Designing a minibinder for a Bacteroidota phage tail protein

The surface we are covering, on a phage tail protein from Bacteroidota, has three parts: a strand rich in aromatic and acidic side chains, a largely hydrophobic patch on a nearby helix, and a polar loop just past the strand's end.

Here is the target: MSFLAKLELDGNMYNILECKYNFTQSIDNTGKPQGMPQGGEIFIRIESTGNPDFLDWMLDHNKSKDGRIIFYRRDAMSKLQELQFEKGYCIFFEEHFTSESKEPLQISIRIVAKNFDVNGVSHDKKWR

And here is our 63-residue starting binder: PSVEERFRELAAELKKLLEPDDWIAVGIYFDDDGRLQPDLEPSSTVPPETVRRMREIIDEKFN

Predicted starting complex, target first:
Amino acid sequence: MSFLAKLELDGNMYNILECKYNFTQSIDNTGKPQGMPQGGEIFIRIESTGNPDFLDWMLDHNKSKDGRIIFYRRDAMSKLQELQFEKGYCIFFEEHFTSESKEPLQISIRIVAKNFDVNGVSHDKKWR
Amino acid sequence: PSVEERFRELAAELKKLLEPDDWIAVGIYFDDDGRLQPDLEPSSTVPPETVRRMREIIDEKFN
């Protein structure tokens, strides 16, 4: 069985088909990690809903959004993990086509954000 | 025309070149210099000459 994942953005929910992310961690002069994870990039592929807002988001360098990615357990009734981002900027937009569909079936985006919060992991003491 | 209109026209034109088993992903992003750049990922089933035609169309719409 696979996890169910959704993107929450601007009060809308989208079904995630694929999600990849990474984070960087700052290090002080002694080589120890400092505070919460810094900056990173999230790649999200979602089912298309025909909503044009993602392209508009990518095209506007000054537009940032707050959002979250929710992973659910197999029963889909309780969440397994939550990734929250603030002031996320969209830097890539892609649509997937076949000859037979009248509309794109999937949309891919990449989001960069300075701060992330992973289901309480935002305290980032675990890396010590 | 707006960037959104240009992108939609591009996608529609590229779609006409697809055969039933083909797919493409068409995207845009800002590069390090702040310029819009297209991205094209054709499935391996799309013939090389068709890919070349697709890239010509992309160049026409974005240059």
């Amino acid at each position: 069985m696979s996890f169910l994942a959704k993107l929450e953005l601007d009060g809308n929910m989208y079904n995630i088909l694929e999600c990849k992310y990474n984070f960087t961690q700052s290090i002080d002069n002694t080589g120890k990690p400092q505070g919460m994870p810094q900056g990173g990039e999230i790649f999200i592929r979602i089912e298309s809903t025909g909503n044009p807002d993602f392209l508009d988001w990518m095209l506007d360098h000054n537009k940032s959004k707050d959002g979250r990615i929710i992973f659910y357990r197999r029963d889909a009734m309780s969440k397994l993990q939550e990734l929250q981002f603030e002031k996320g900027y969209c830097i890539f937009f892609e649509e997937h086509f076949t000859s037979e569909s009248k509309e794109p079936l999937q949309i891919s985006i990449r989001i960069v954000a300075k701060n992330f919060d992973v289901n309480g992991v935002s305290h980032d003491k675990k890396w010590r | 025309p707006s960037v959104e209109e240009r992108f939609r026209e591009l996608a529609a034109e590229l779609k006409k070149l697809l055969e039933p088993d083909d797919w493409i992903a068409v995207g845009i992003y800002f590069d390090d210099d702040g310029r819009l750049q297209p991205d094209l990922e054709p499935s391996s089933t799309v013939p090389p000459e068709t890919v070349r035609r697709m890239r010509e169309i992309i160049d026409e719409k974005f240059n």

The binder's first strand pairs with the target's, with Ile24, Val26 and Ile28 making backbone hydrogen bonds to target Phe97, Glu95 and Phe93, respectively. Its first helix lies alongside, reaching from target Leu55 and Leu59 to the loop around Ser101. Every structure here, like every gain, loss or tie, is a computational estimate rather than a measurement. We compare each design with the best one so far, which we call the reference.

1. We begin with K15R+A25I, which scores far below the reference. Originally, binder Lys15 hydrogen-bonds to the backbone of target Ser101, and binder Ala25 rests against target Glu94 and His96. With both swaps, the binder cannot be placed reliably, so we have no new contacts to read and cannot yet say which swap matters.

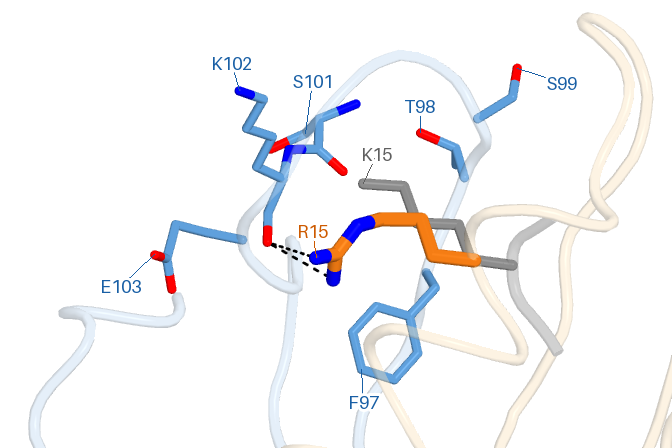
K15R near target Phe97, Ser101 and Lys102, with the old side chain gray, the new one orange and target residues blue. These views use one predicted model apiece and draw its polar contacts as dashes; some don't hold up in repeat predictions, and the text doesn't count them.

2. G27N+F30I also scores far below the reference. Both swaps sit in the binder's first strand, where Gly27 grazes target Phe93 and Glu94, and Phe30 covers target Met58, Leu59 and His61. The new complex is too uncertain to interpret. Crowding at position 27 or loss of the ring at 30 could each be responsible.

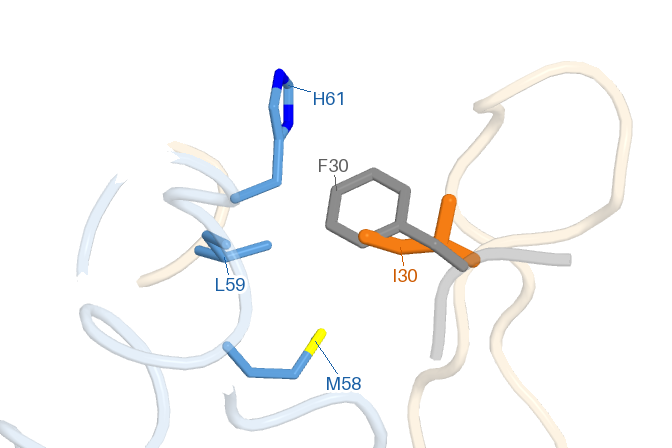
F30I beside target Met58, Leu59 and His61.

3. Next comes A25F+V26H, and it lands far below the reference. Binder Ala25 faces target Glu94 and His96, while its neighbour Val26 pairs with target Glu95 and touches Phe97. Two bulky rings in mid-strand may disturb the pairing, but without a dependable structure that remains an inference.

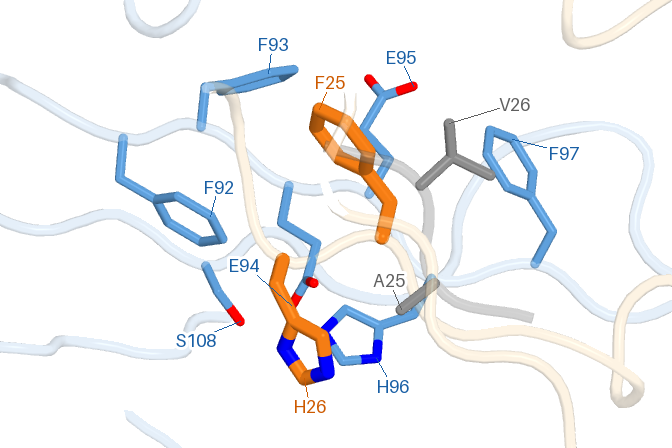
V26H and A25F, with the variant laid onto the earlier design's pose, along target Phe92 to Phe97.

4. With P20E+A25I, the design scores below the reference. Binder Pro20 lies in a loop that only brushes target Ser99 and Glu100, and glutamate there adds charge and flexibility. Once more the binder's placement is unclear. Notice that this design shares A25I with the first, which casts suspicion on the isoleucine.

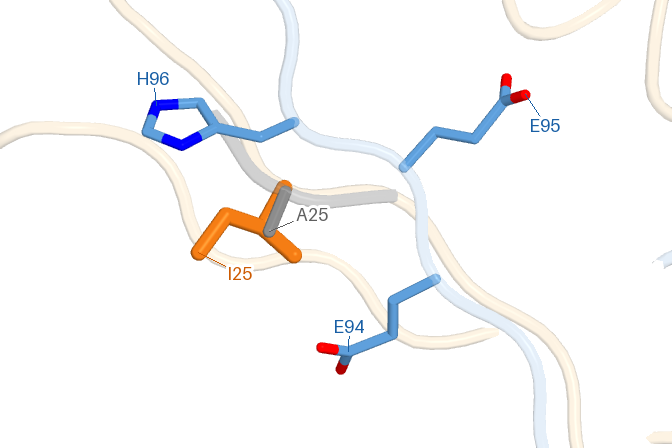
A25I opposite target Glu94, Glu95 and His96.

5. A25K scores about level with the reference. The binder's new lysine contacts target Glu94 and His96, as alanine does, and binder Leu36 picks up target Met58. So there appears to be room for a long, flexible side chain, although a positive charge beside that glutamate brings no clear benefit here.

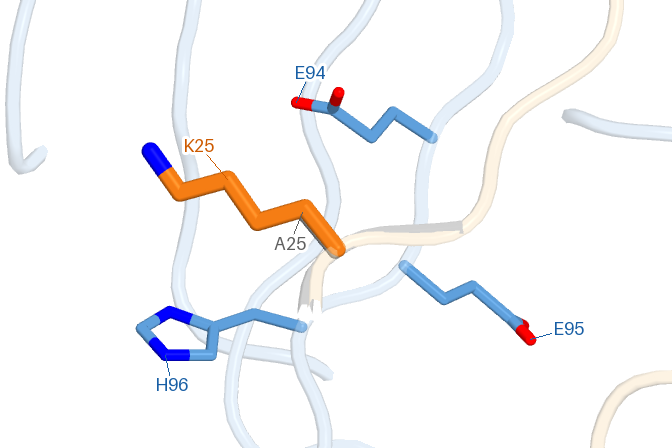
A25K next to target Glu94, Glu95 and His96.

6. Now take A25I alone: it scores far below the reference. Alanine's fit against target Glu94 and His96 gives way to a complex that cannot be modelled with confidence, and this time a single swap is responsible. Since lysine is tolerated, size alone is an unlikely cause. Isoleucine branches right beside the backbone, which may be awkward at this spot.

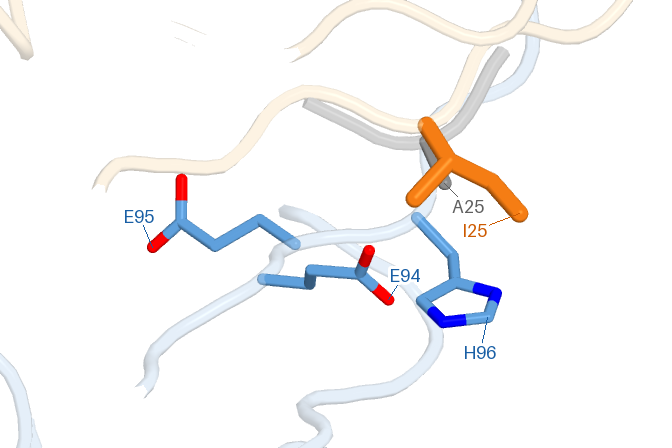
A25I with target Glu94, Glu95 and His96.

7. L18M+E49A roughly ties with the reference. In the binder's loop, Leu18 touches target Thr98 and Ser99; methionine keeps both and also reaches Phe97. Binder position 49, in the second helix, makes no lasting contact as either glutamate or alanine. An added contact, then, need not mean a better design.

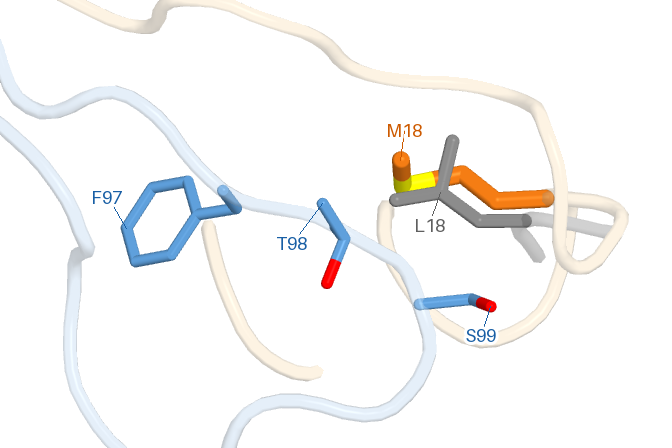
L18M beside target Phe97, Thr98 and Ser99.

8. R8Q leaves the design about even with the reference. Arg8, on the binder's first helix, forms a salt bridge with target Glu95, whereas glutamine finds no consistent partner. That bridge seems dispensable, perhaps because water competes well for both charges.

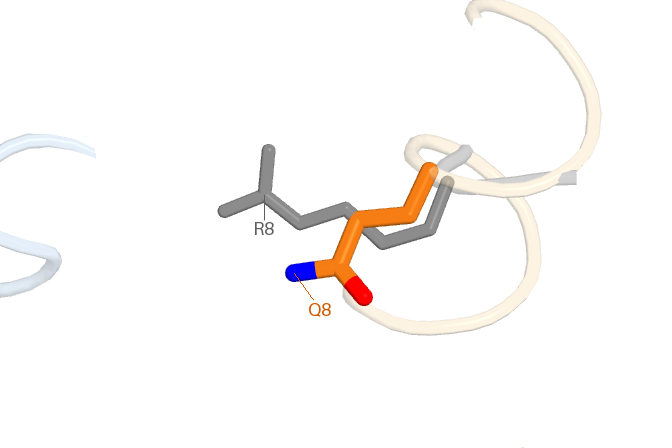
R8Q, with the old binder laid onto the new pose and no target residue close enough to draw.

9. K15R by itself scores on a par with the reference. The lysine's hydrogen bond to the backbone of target Ser101 is traded for arginine's contacts with target Phe97 and Lys102, while binder Phe30 loses touch with target Leu59. The exchange looks balanced, which points to A25I as the likely trouble in our first design.

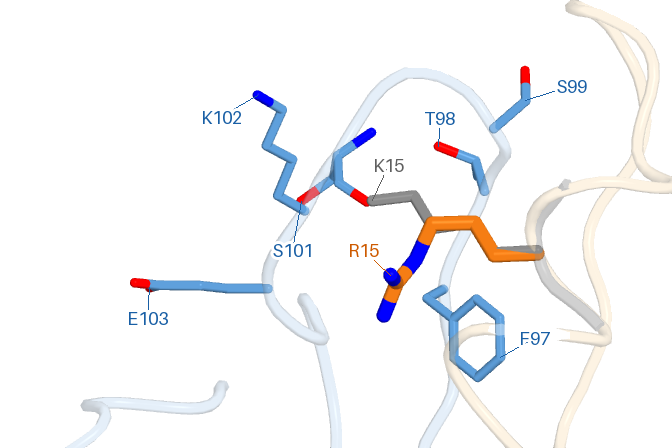
K15R among target Phe97, Ser101 and Lys102.

10. For E4Y+I28F, the score is essentially unchanged. Tyrosine removes binder Glu4's negative charge from beside target Asp56 and lies against target Gly50, Pro52 and Leu55. Binder Phe28 keeps isoleucine's contacts with target Leu55 and Met58 and its backbone bond to Phe93, and binder Leu36 gains target Met58. Both rings are accommodated, but together they offer no advantage.

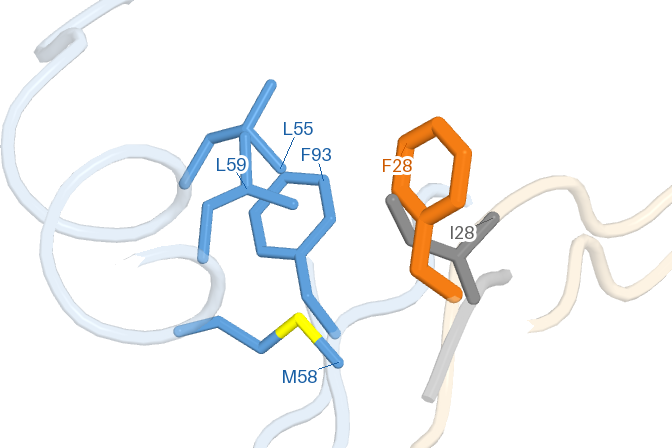
I28F near target Leu55, Met58, Leu59 and Phe93.

11. F7L+V26S scores about the same as the reference, which is still our starting design. Binder Phe7 leans on target Phe93 and Glu95, whereas leucine meets target Leu55 instead. Binder Ser26 preserves valine's backbone pairing with target Glu95 and its contact with Phe97, though binder Glu19 loses its backbone hydrogen bond to target Ser99. The intact strand pairing may be why two smaller side chains are tolerated.

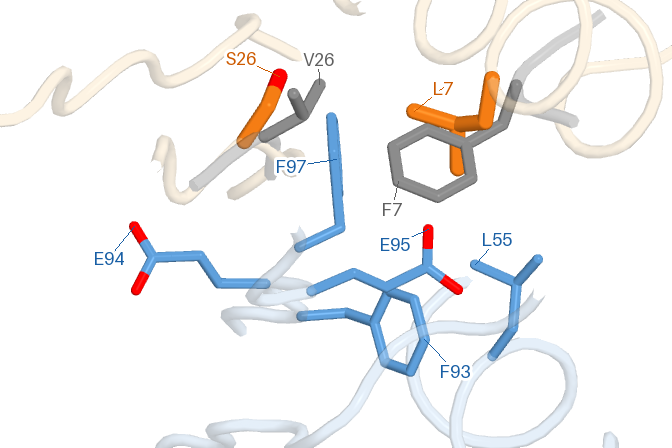
V26S and F7L with target Leu55, Phe93, Glu95 and Phe97.

12. E4K+A11I scores above the reference, and we carry both swaps forward. On the binder's first helix, Glu4 touches target Leu55 but puts a negative charge near Asp56. Lysine forms a salt bridge with that aspartate and lies against target Leu55 and Leu59. Binder Ile11 meets target Phe97 as alanine does, with more hydrophobic surface to offer. Turning repulsion into attraction is an appealing explanation, but we cannot divide the credit between the swaps.

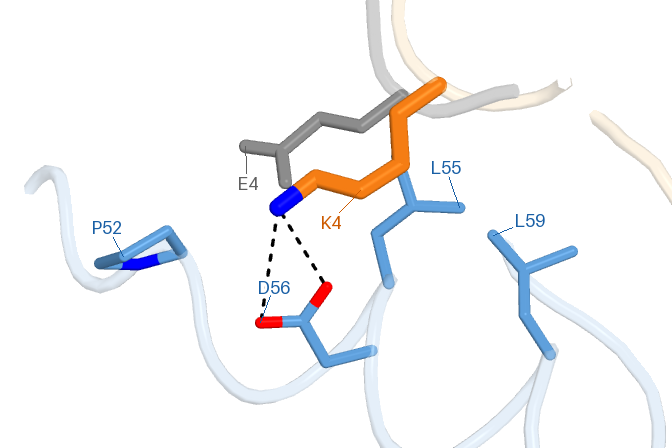
E4K beside target Pro52, Leu55, Asp56 and Leu59.

13. A25R scores above this new reference and takes its place. Arginine keeps alanine's contacts with target Glu94 and His96 and adds a hydrogen bond to the histidine. It also touches target Arg45, despite their shared charge. Elsewhere, binder Trp23 meets target His96, and binder Ile28 shifts from target Leu55 to Phe93. Arginine's broad hydrogen-bonding tip may supply something lysine lacks, although we see lysine only in the starting background.

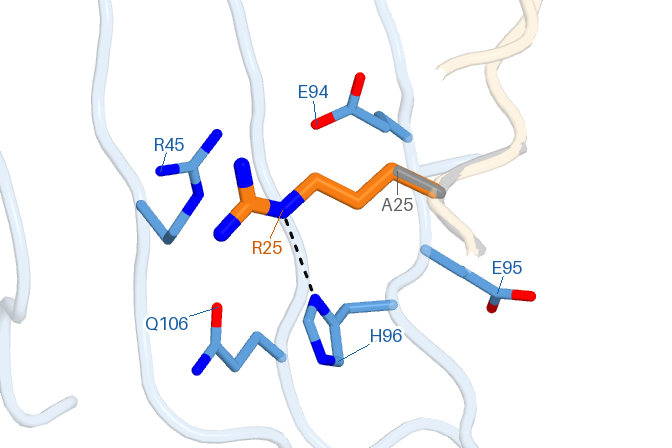
A25R among target Arg45, Glu94 and His96.

14. L18S+R25Q falls below the reference. Binder Gln25 still hydrogen-bonds to target His96 and no longer touches Arg45, while Ser18 gives up most of leucine's contact with target Thr98 and Ser99. Binder Lys15, Pro20 and Ile24 gain contacts, and Asp39 loses its contact with target Phe92. The cost could come from the looser loop, the loss of arginine's charge near target Glu94, or both.

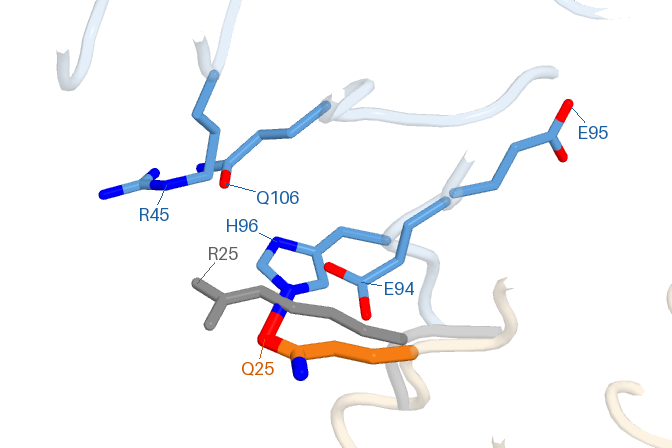
R25Q near target Arg45, Glu94 and His96.

15. We turn to G27F+F30E, which scores below the reference. Binder Phe27 now rests on target Phe92 and Glu94, but Glu30 abandons the Met58, Leu59 and His61 patch of the target. Binder Phe7 and Asp39 lose contacts too. A carboxylate is plausibly a poor substitute for a ring on that mostly hydrophobic patch, though both designs that change Phe30 also change Gly27.

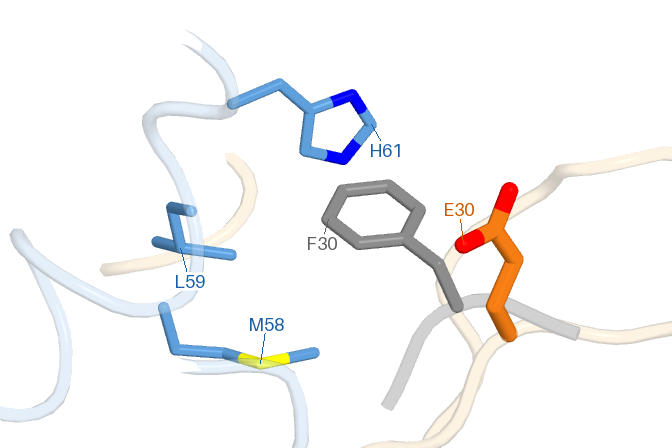
F30E with target Met58, Leu59 and His61.

16. I24A+I28L scores above the reference, so both swaps stay. The binder keeps its backbone bonds to target Phe97 and Phe93. Its smaller Ala24 now nestles against Phe97, while Leu28 retains target Met58 but drops isoleucine's packing against Phe93. Binder Leu14 and Leu18 also reach target Phe97, Lys15 hydrogen-bonds to the backbone of target Lys102, and Asp39 leaves target Phe92. Trimming position 24 may let the binder close around Phe97, but neither swap is tested alone.

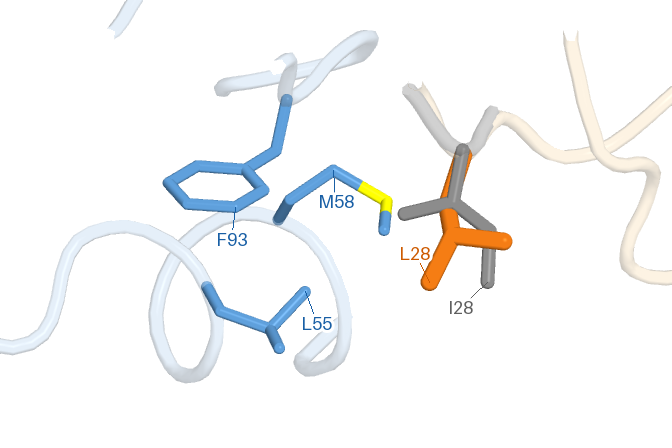
I28L beside target Leu55, Met58 and Phe93.

17. V26T scores far below the reference, and valine stays. Binder Val26 pairs with target Glu95 and touches Phe97; with threonine, no trustworthy arrangement emerges. It is tempting to blame a hydroxyl in hydrophobic surroundings, but remember that serine is tolerated here alongside F7L in the starting background. The contacts do not explain the difference.

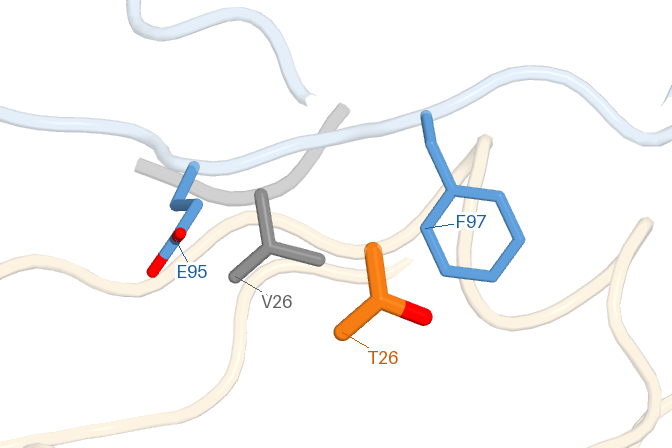
V26T next to target Glu95 and Phe97.

The best overall is design 16, which carries E4K+A11I+I24A+A25R+I28L. It scores far above the start, and its interface is predicted with confidence.

Here is its sequence: PSVKERFRELIAELKKLLEPDDWARVGLYFDDDGRLQPDLEPSSTVPPETVRRMREIIDEKFN

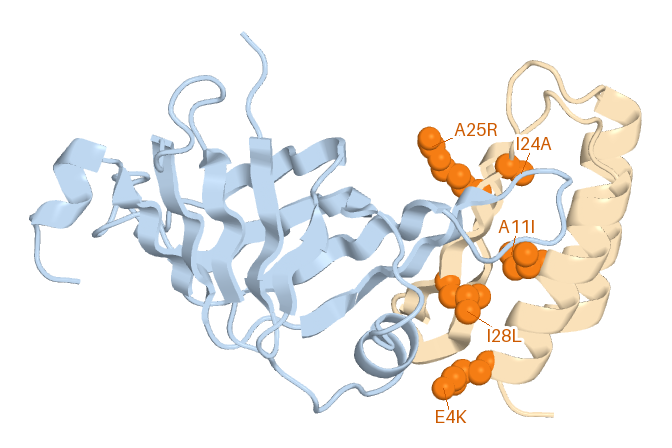
The whole final complex, with the target pale blue, the binder pale orange and side chains that differ from the start as orange spheres.

So what does this target want? The predictions favor a binder strand whose positions 24, 26 and 28 pair with the backbone of target Phe97, Glu95 and Phe93, with alanine, valine and leucine as the best combination seen. They favor hydrophobic side chains around target Phe97, supplied by binder Ile11, Leu14 and Leu18. Across the target's helical patch, the best design keeps a nonpolar cover of binder Val3, Phe7, Leu28, Phe30 and Leu36.

Among the polar contacts, the predictions favor arginine at binder position 25, reaching target Glu94 and His96, and, in company with Ile11, lysine at position 4 opposite target Asp56. The salt bridge from binder Arg8 appears optional, and position 15 accepts either lysine or arginine.

As for what to avoid, the clearest cases are isoleucine at binder position 25 and, in the final background, threonine at 26. The paired swaps also argue against large rings at 25 and 26 together, against replacing Gly27 and Phe30 together, and against giving up both Leu18 and Arg25.